The surface this nanobody covers on its target, a DUF2218 domain-containing protein from Actinomycetes, is mostly helical, with a little loop. It mixes hydrophobic leucine and valine with arginines, histidines and other polar side chains.

Target sequence: MTTHKTTLRSHADVSTPRGERWRKQLASHLGRRCEVVHDDDTITLLLAGGACAMTYDDTALHLAATGPDEGALSQVRHVIAVHLERFAADEGLHVVWDRA

Starting nanobody: QVQLQESGGGLVQPGGSLRLSCAASGSIASIDNVGWYRQPPGKQREWVATIFSNGRKIYADSVKGRFAISRDNAKNTVYLQMNDLKPEDTAVYYCNAFENFRTSWGQGTQVTVSS

Modelled complex:
């Protein structure tokens, strides 16, 4: 029996010279409540039935959210954005997601 | 842990309306969002709508313009107003809540749209 799964994805590239700092803070804070997976240069948070993979470079924090449906994907995006924007309020970061 | 109870389902003719309620109990002090899902006969459960604690609302394309989600924080209840119902809206409707990084599901309420 073949099972078809739909995985929806959405990306945000958050301009910041402090991607490592914000990724660490997201992982530390949210990791008290959800599973955190480390794989090479990627940290992935598992929440709301979906996930958000985080990488960074010198200019940006890269967020890749996934979920099995639009509701789950939207929950992941909401939680990540609210927390990041709160942590980085002094820097004025805003998360803009490319596609739902 | 929050407990959820749906109500308001029933049998309705095409073009009709129903209002579903999702009453929350238990530990609800920090519910971040409440959503509605539905499971049509013989199909997988699909997302319908979500309302967030900040009041933002999102809808599946198949119901946009016909369904409206709302919440009454004082009553710990979320509503789904379903207008212009069609046979393809026939399903068991479930609410869920995301709270403290946990998802809770209700037991479901049957909606049948049949002429």
């Amino acid at each position: 029996m073949t099972t078809h799964k739909t995985t929806l994805r959405s990306h945000a590239d958050v301009s910041t010279p402090r991607g490592e700092r914000w990724r660490k803070q997201l992982a530390s804070h949210l990791g008290r409540r959800c599973e955190v997976v480390h794989d090479d240069d990627t940290i992935t948070l598992l929440l709301a039935g979906g996930a958000c993979a985080m990488t960074y470079d010198d200019t940006a924090l890269h967020l890749a959210a996934t979920g099995p449906d639009e509701g789950a994907l939207s929950q992941v995006r909401h939680v990540i954005a609210v927390h990041l924007e709160r942590f980085a309020a002094d820097e004025g970061l805003h998360v803009v997601w490319d596609r739902a | 842990q929050v407990q959820l109870q749906e109500s308001g389902g029933g049998l309705v003719q095409p073009g009709g309306s129903l209002r579903l309620s999702c009453a929350a109990s238990g530990s609800i002090a920090s519910i971040d969002n409440v959503g509605w899902y539905r499971q049509p006969p013989g199909k997988q459960r699909e997302w319908v709508a979500t309302i967030f604690s900040n009041g933002r609302k999102i809808y599946a394309d198949s119901v946009k313009g016909r369904f409206a989600i709302s919440r009454d924080n004082a009553k710990n209840t979320v509503y789904l107003q379903m207008n212009d119902l069609k046979p393809e809206d026939t399903a068991v409707y479930y609410c869920n809540a995301f709270e403290n990084f946990r998802t809770s599901w209700g037991q479901g309420t049957q909606v049948t749209v049949s002429s």

Every structure and binding outcome here is computed, with nothing measured at the bench. Residues are numbered sequentially along each chain, without an antibody scheme. Each mutant is built from, and compared with, the best design so far: the incumbent. Replacements are always in the binder, mostly in its binding loops, CDR1 to CDR3.

## Mutant 1: K57I+F101L+T103F

In CDR3, F101 rests against target L30, R33, L47 and V79. K57 (CDR2) and T103 (CDR3) have no lasting contacts. Is K57I+F101L+T103F favourable for binding?

Result: Unfavourable, by prediction. F103 reaches target A48 and binder F98 gains target V79, but L101 keeps only target L30 and R33. Framework Y37 also loses its hydrogen bond to target D69, and these losses may outweigh the gains.

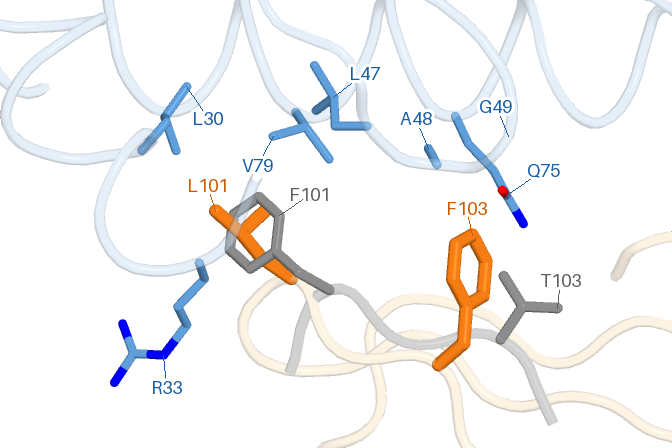
F101L and T103F near target L30, R33 and A48, with old side chains gray, new ones orange and target residues blue. Here and below, any dashes link polar atoms that lie close in one sampled model; the text follows the consensus of the predictions, so the two can differ.

## Mutant 2: N33S+F101L

Binder N33, in CDR1, touches and hydrogen-bonds to target Q75, while F101 covers the patch around target L30. Does N33S+F101L at least match the incumbent?

Result: Yes, it is predicted to surpass it, and becomes the incumbent. The smaller serine keeps the hydrogen bond, L101 meets target L30, R33, C34 and V79, and binder F98 gains target V79. Leucine seems to suit this largely hydrophobic patch, though neither replacement is tested alone.

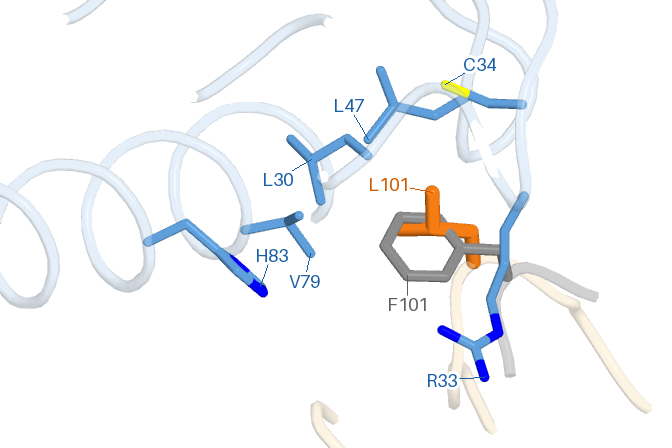
F101L among target L30, R33, C34 and V79.

## Mutant 3: R102K+T103F

Neither R102 nor T103, both in CDR3, holds a contact with the target. In which direction does R102K+T103F change binding?

Result: No clear change is predicted, so the incumbent stays. Lysine preserves the charge and remains uninvolved. F103 leans on target A48, apparently to little effect.

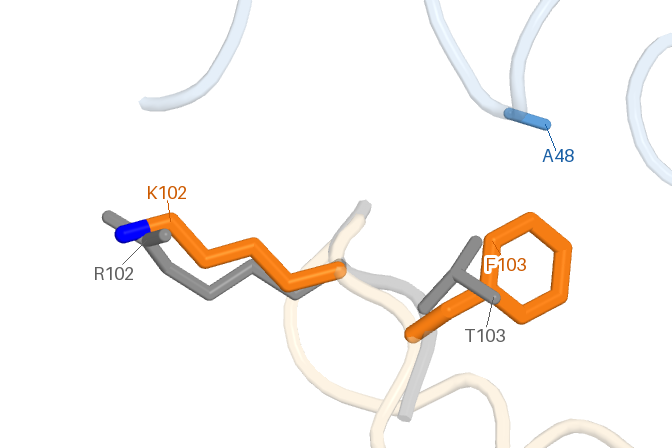
T103F and R102K with target A48.

## Mutant 4: D32Q+F52V+R56P

In CDR2, F52 lies across target S74, Q75 and H78, while R56 has no regular partner. D32 (CDR1) grazes target H78 and V79. Which way does affinity move with D32Q+F52V+R56P?

Result: Predicted affinity moves downward. V52 reaches only target H78, Q32 brushes target Q75 and V79, and P56 adds no contact. Valine may be too small to cover this helix, though proline could also strain the loop.

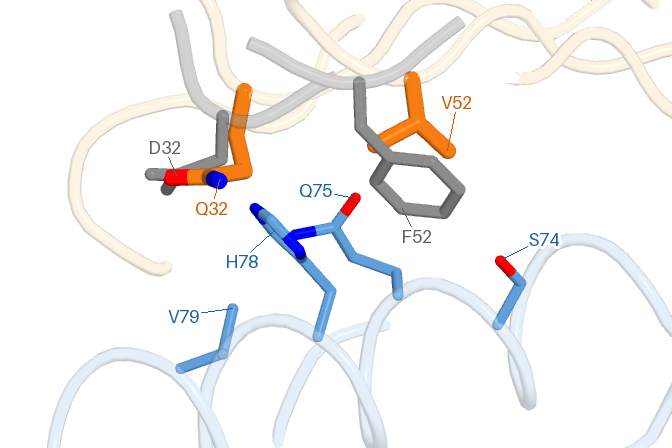
F52V and D32Q beside target S74, Q75, H78 and V79.

## Mutant 5: N100D+R102K

In CDR3, N100 only skims target R33, and R102 is unengaged. Briefly, what does N100D+R102K do to binding?

Result: No appreciable computed effect, and neither replacement is kept. D100 forms a salt bridge with target R33, but the cost of drawing both charges out of water may cancel the benefit.

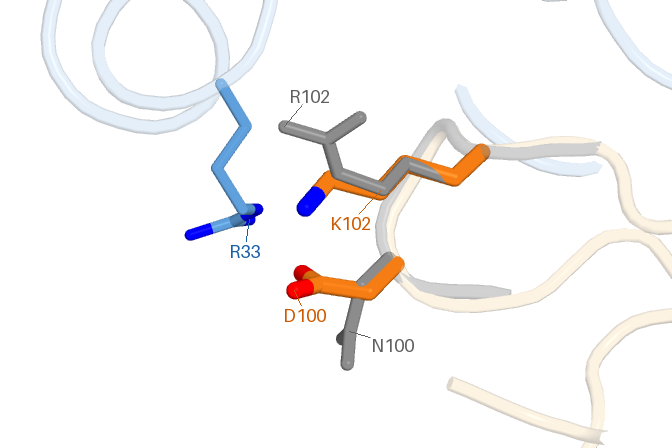
N100D and R102K with target R33.

## Mutant 6: N54T+L101D

N54 (CDR2) brushes target H78, and L101 sits against target L30, R33, C34 and V79. Is N54T+L101D favourable or unfavourable?

Result: Strongly unfavourable in the prediction. The binder shifts, T54 leaves target H78, and D101 retains only target R33. A carboxylate is probably a poor substitute for leucine against hydrophobic side chains.

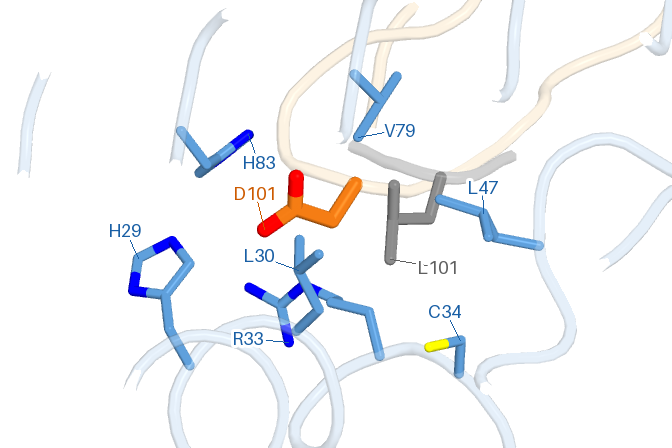
L101D near target L30, R33, C34 and V79.

## Mutant 7: S53T+F98Q+N100R

F98 (CDR3) presses on target A48, Q75 and V79. S53 (CDR2) lightly touches target H78, as N100 does target R33. Is S53T+F98Q+N100R at least as good as the incumbent?

Result: No, it is predicted to fall far short. No reliable binding arrangement emerges, so new contacts cannot be read. Losing the aromatic ring and placing a positive charge near target R33 are both plausible causes.

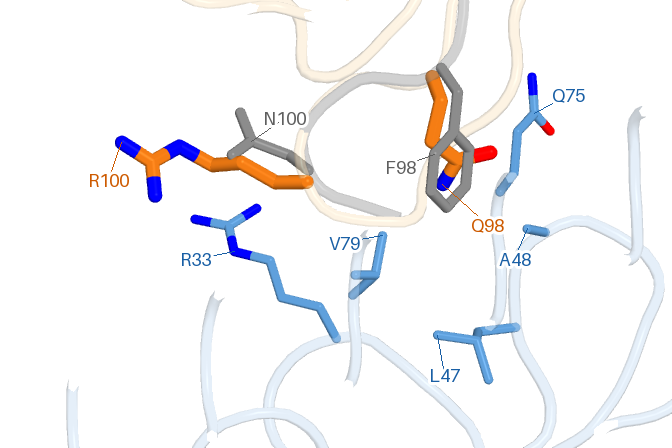
F98Q and N100R with target R33, A48, Q75 and V79.

## Mutant 8: F98Y+L101F

F98 spans target A48, Q75 and V79, and L101 occupies the patch around target L30. Does F98Y+L101F push binding in either direction?

Result: Modelled binding is about the same, and the incumbent stays. Y98 keeps its packing and hydrogen-bonds to the backbone of target A48, while F101 trades target C34 for L47. Both remain bulky and largely hydrophobic, which may be what counts.

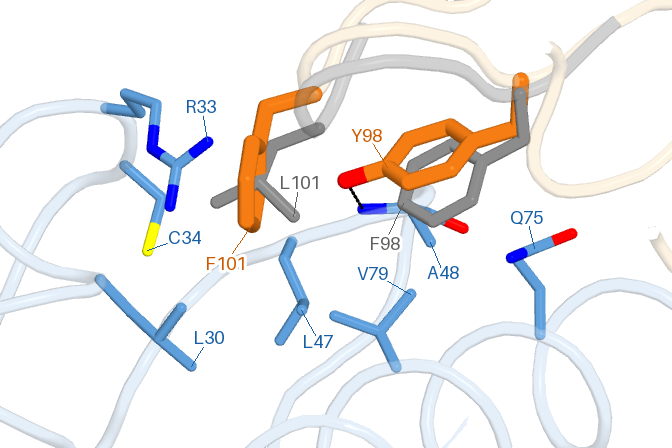
L101F and F98Y with target L30, L47, A48 and V79.

## Mutant 9: F52Y+N54L+L101T

F52 covers target S74, Q75 and H78, N54 grazes target H78, and L101 contacts target L30, R33, C34 and V79. Where does affinity go with F52Y+N54L+L101T?

Result: Sharply downward, as modelled. Y52 hydrogen-bonds to target S74 but packs only against H78, and L54 has no lasting contact. T101 bonds to the backbone of target R33 and reaches L47, but gives up target L30 and V79. The polar bonds seem a poor exchange for that packing.

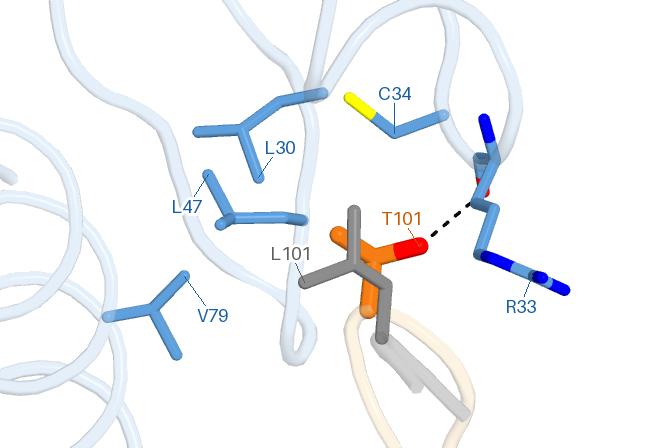
L101T among target L30, R33, C34, L47 and V79.

## Mutant 10: S33H+N96Y

Binder S33 hydrogen-bonds to target Q75, which N96 (CDR3) just reaches. In short, how does S33H+N96Y affect binding?

Result: It severely impairs predicted binding, and the nanobody cannot be placed with confidence. Enlarging both side chains near target Q75 may crowd it, but their effects cannot be separated here.

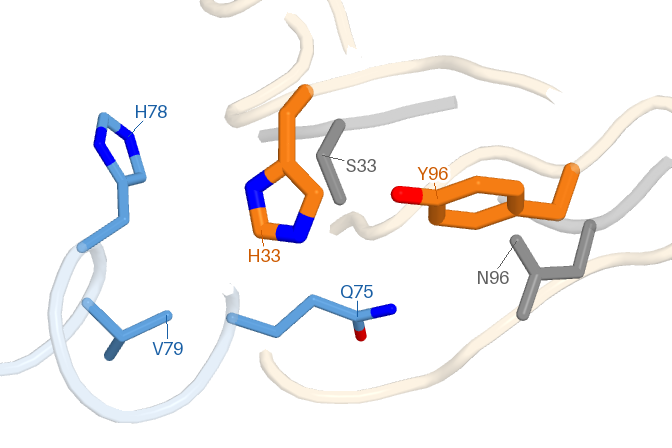
S33H and N96Y with target Q75, H78 and V79.

## Mutant 11: F52Q+F98L+L101T

F52, F98 and L101 provide packing around target H78, A48 and L30, respectively. Does F52Q+F98L+L101T favour binding?

Result: No, it is computed to be unfavourable. L98 keeps the same partners, but Q52 loses target Q75, and T101 swaps target C34 and V79 for L47. New hydrogen bonds, from Q52 and T101 to the target backbone and from binder S53 to target H78, apparently cannot replace the hydrophobic bulk.

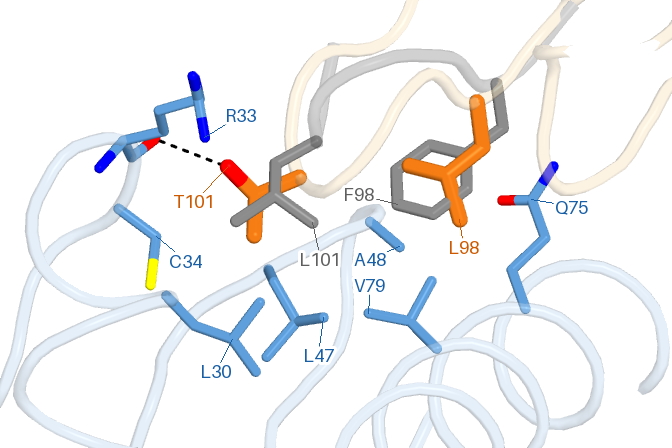
L101T and F98L near target L30, R33, A48 and V79.

## Mutant 12: D32H+F52Q+F98K

D32 skims target H78 and V79, while the F52 and F98 rings both touch target Q75 and its surroundings. Does D32H+F52Q+F98K clear the incumbent's bar?

Result: No, predicted binding falls far below it, with no trustworthy placement. Removing both rings and introducing a charge near target A48 and V79 probably undermines the packing.

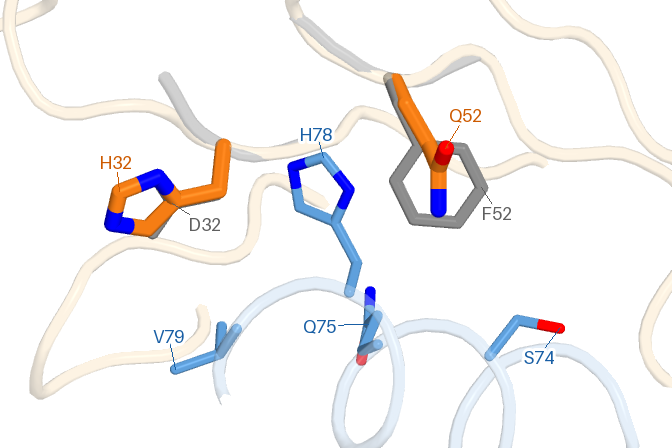
F52Q and D32H, laid onto the incumbent's pose, with target S74, Q75, H78 and V79.

## Mutant 13: N54F+L101Y

N54 hardly reaches target H78, and L101 nestles against target L30, R33, C34 and V79. In which direction does N54F+L101Y take binding?

Result: Downward; predicted binding deteriorates. Yet F54 rests on target H78, and Y101 keeps leucine's partners while touching and hydrogen-bonding to target H83. The contacts do not explain the decline.

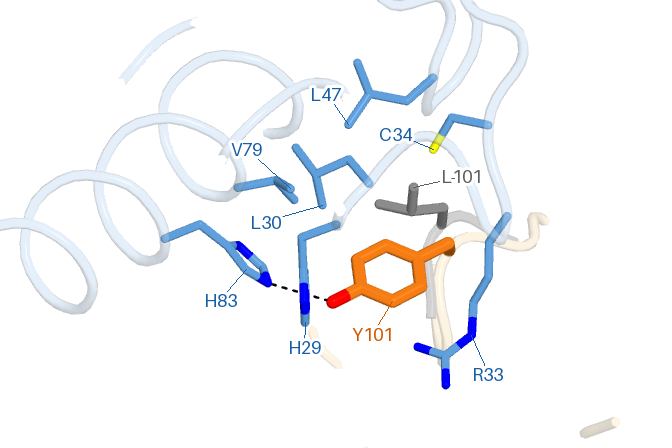
L101Y among target L30, R33, V79 and H83.

## Mutant 14: R56T+L101D

R56 has no stable partner, whereas L101 covers the patch around target L30 and V79. How does affinity move with R56T+L101D?

Result: Expected affinity drops steeply. T56 stays uninvolved, and D101 again holds only target R33. The repeat of mutant 6's loss with a different companion points to the aspartate.

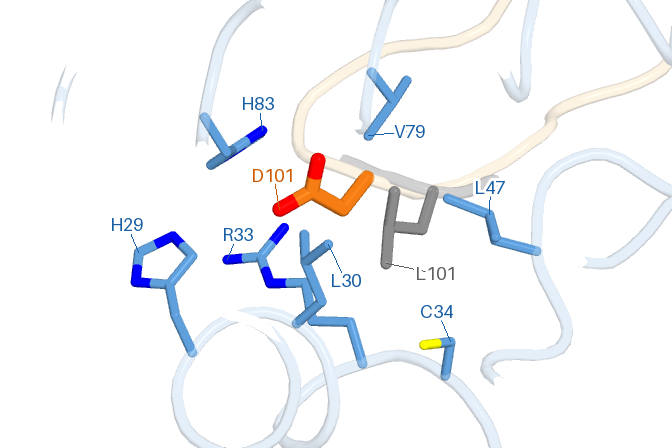
L101D beside target L30, R33, C34 and V79.

## Mutant 15: S33N+N100D+R102E

Binder S33 bonds to target Q75, N100 grazes target R33, and R102 lacks a regular contact. What, briefly, does S33N+N100D+R102E do?

Result: It greatly impairs modelled binding. Binder N33 touches and bonds to target Q75, D100 makes a salt bridge and a backbone hydrogen bond with target R33, and E102 finds no partner. L101 loses target C34, which hardly explains so large a drop. Since mutant 5 tolerates N100D, suspicion falls on the other replacements.

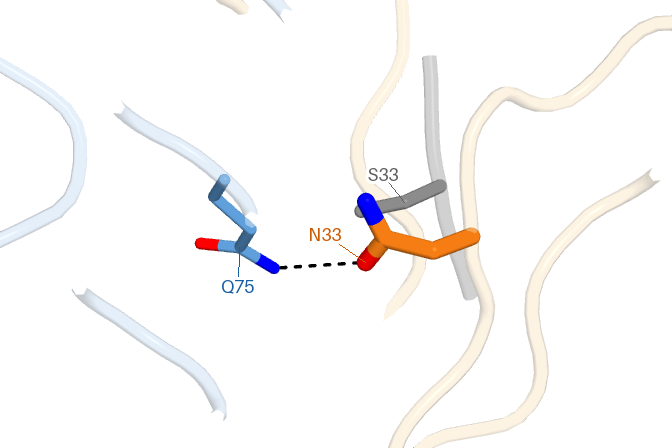
S33N beside target Q75.

## Mutant 16: F52Y+F98N

F52 lies on target S74, Q75 and H78, and F98 on target A48, Q75 and V79. Is F52Y+F98N favourable?

Result: Unfavourable, by prediction. Y52 hydrogen-bonds to target S74 and the Q75 backbone, and binder R56 also bonds to target S74. However, N98 loses target A48 and V79, and binder R102 nears the likewise positive target R33. Lost hydrophobic contact is a likely cost.

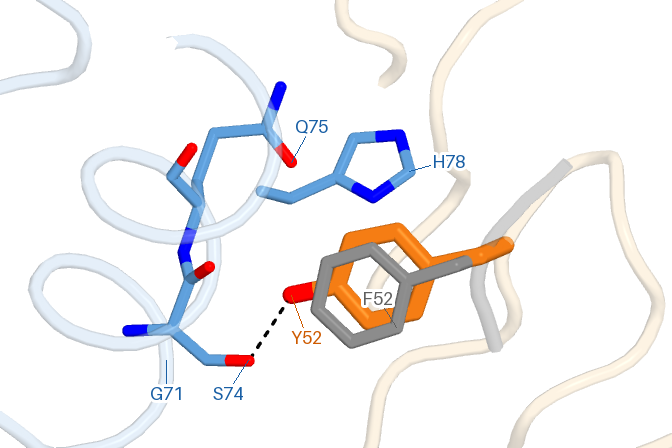
F52Y with target G71, S74, Q75 and H78.

## Mutant 17: T50S+N96D

T50 (CDR2) makes glancing contact with target G71, as N96 does with target Q75. Can T50S+N96D equal the incumbent?

Result: Yes, it roughly matches it in the prediction, but is not carried forward. Both contacts stay marginal, perhaps explaining why these modest changes in shape are tolerated.

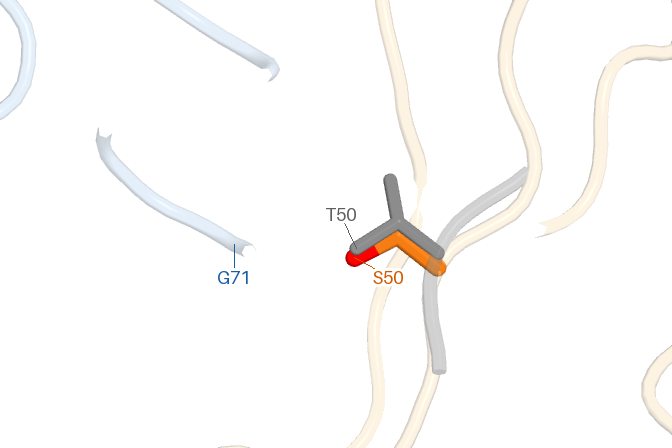
T50S beside target G71.

## Mutant 18: S33H+V34M+N100D

Binder S33 bonds to target Q75, its CDR1 neighbour V34 has no lasting target contact, and N100 brushes target R33. Which way does S33H+V34M+N100D change binding?

Result: Upward; predicted binding improves, making this the incumbent. The binder shifts: H33 and T50 rest on target Q75, and T50 hydrogen-bonds to it. D100 forms a salt bridge and a backbone hydrogen bond with target R33, which binder R102 also approaches. Meanwhile, F98 loses target Q75, and L101 loses target C34 and V79.

M34 has no regular target partner but might reposition CDR1 from within. No single replacement can take the credit, although histidine's acceptance here suggests that mutant 10 suffers from N96Y or from the pairing.

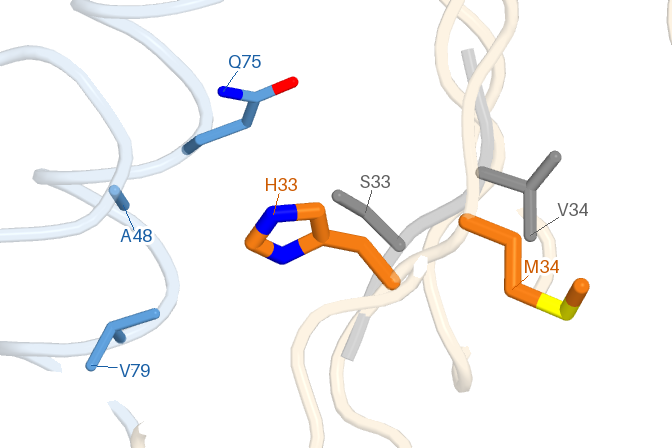
S33H and V34M with target A48, Q75 and V79.

## Mutant 19: H33N+L101Q+R102E

Binder H33 rests on target Q75, L101 on target L30 and R33, and R102 against that same arginine. Where does H33N+L101Q+R102E send affinity?

Result: Far downward, as computed. E102 forms a salt bridge with target R33, Q101 bonds to the backbone of target L30, and binder N33 bonds to target Q75. F98 regains target Q75, but T50 and F52 lose it. That rearrangement and a polar residue at binder position 101 may outweigh the charge pairing.

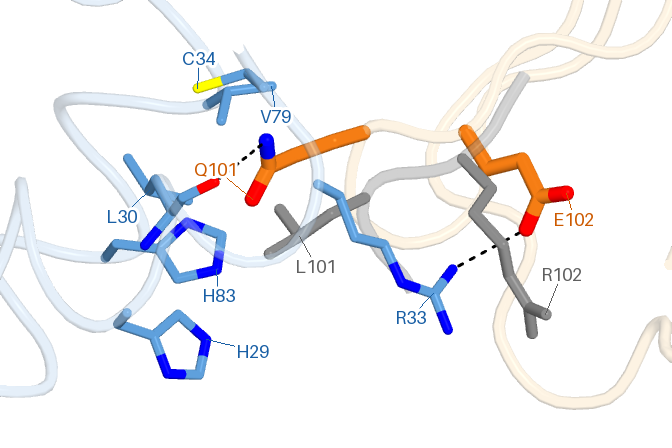
L101Q and R102E near target H29, L30 and R33.

## What this target wants

The best design is mutant 18, which differs from the start by N33H+V34M+N100D+F101L. It is predicted to bind far better than the start, with a confidently modelled interface.

Final sequence: QVQLQESGGGLVQPGGSLRLSCAASGSIASIDHMGWYRQPPGKQREWVATIFSNGRKIYADSVKGRFAISRDNAKNTVYLQMNDLKPEDTAVYYCNAFEDLRTSWGQGTQVTVSS

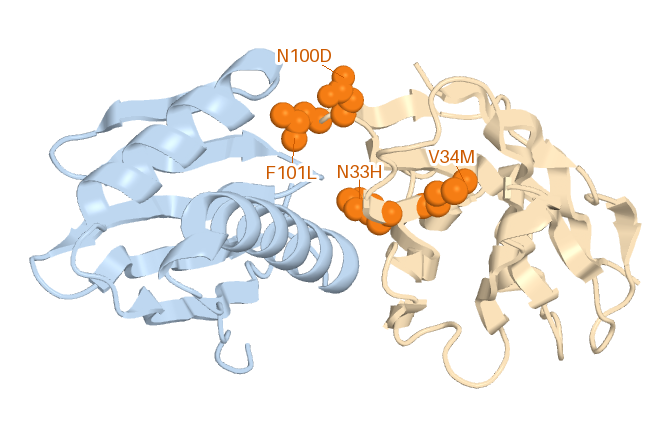
The final complex, with the target pale blue, the binder pale orange and side chains that differ from the start as orange spheres.

The predictions favour hydrophobic anchors on the binder: phenylalanine at 52 over target S74, Q75 and H78, phenylalanine or tyrosine at 98 against target A48 and V79, and leucine or phenylalanine at 101 against target L30 and R33. Framework W47, never varied, covers target D69, E70 and G71.

Around these anchors, they favour binder H33, M34 and D100 as a set, with H33 and T50 engaging target Q75 and D100 pairing with target R33.

They argue against charged or polar residues at binder position 101, removing the rings at 52 or 98, enlarging 33 and 96 together, and combining N33 with E102. These lessons are inferred from grouped replacements, but a pattern recurs: extra hydrogen bonds and salt bridges do not rescue predicted binding when a hydrophobic anchor is given up.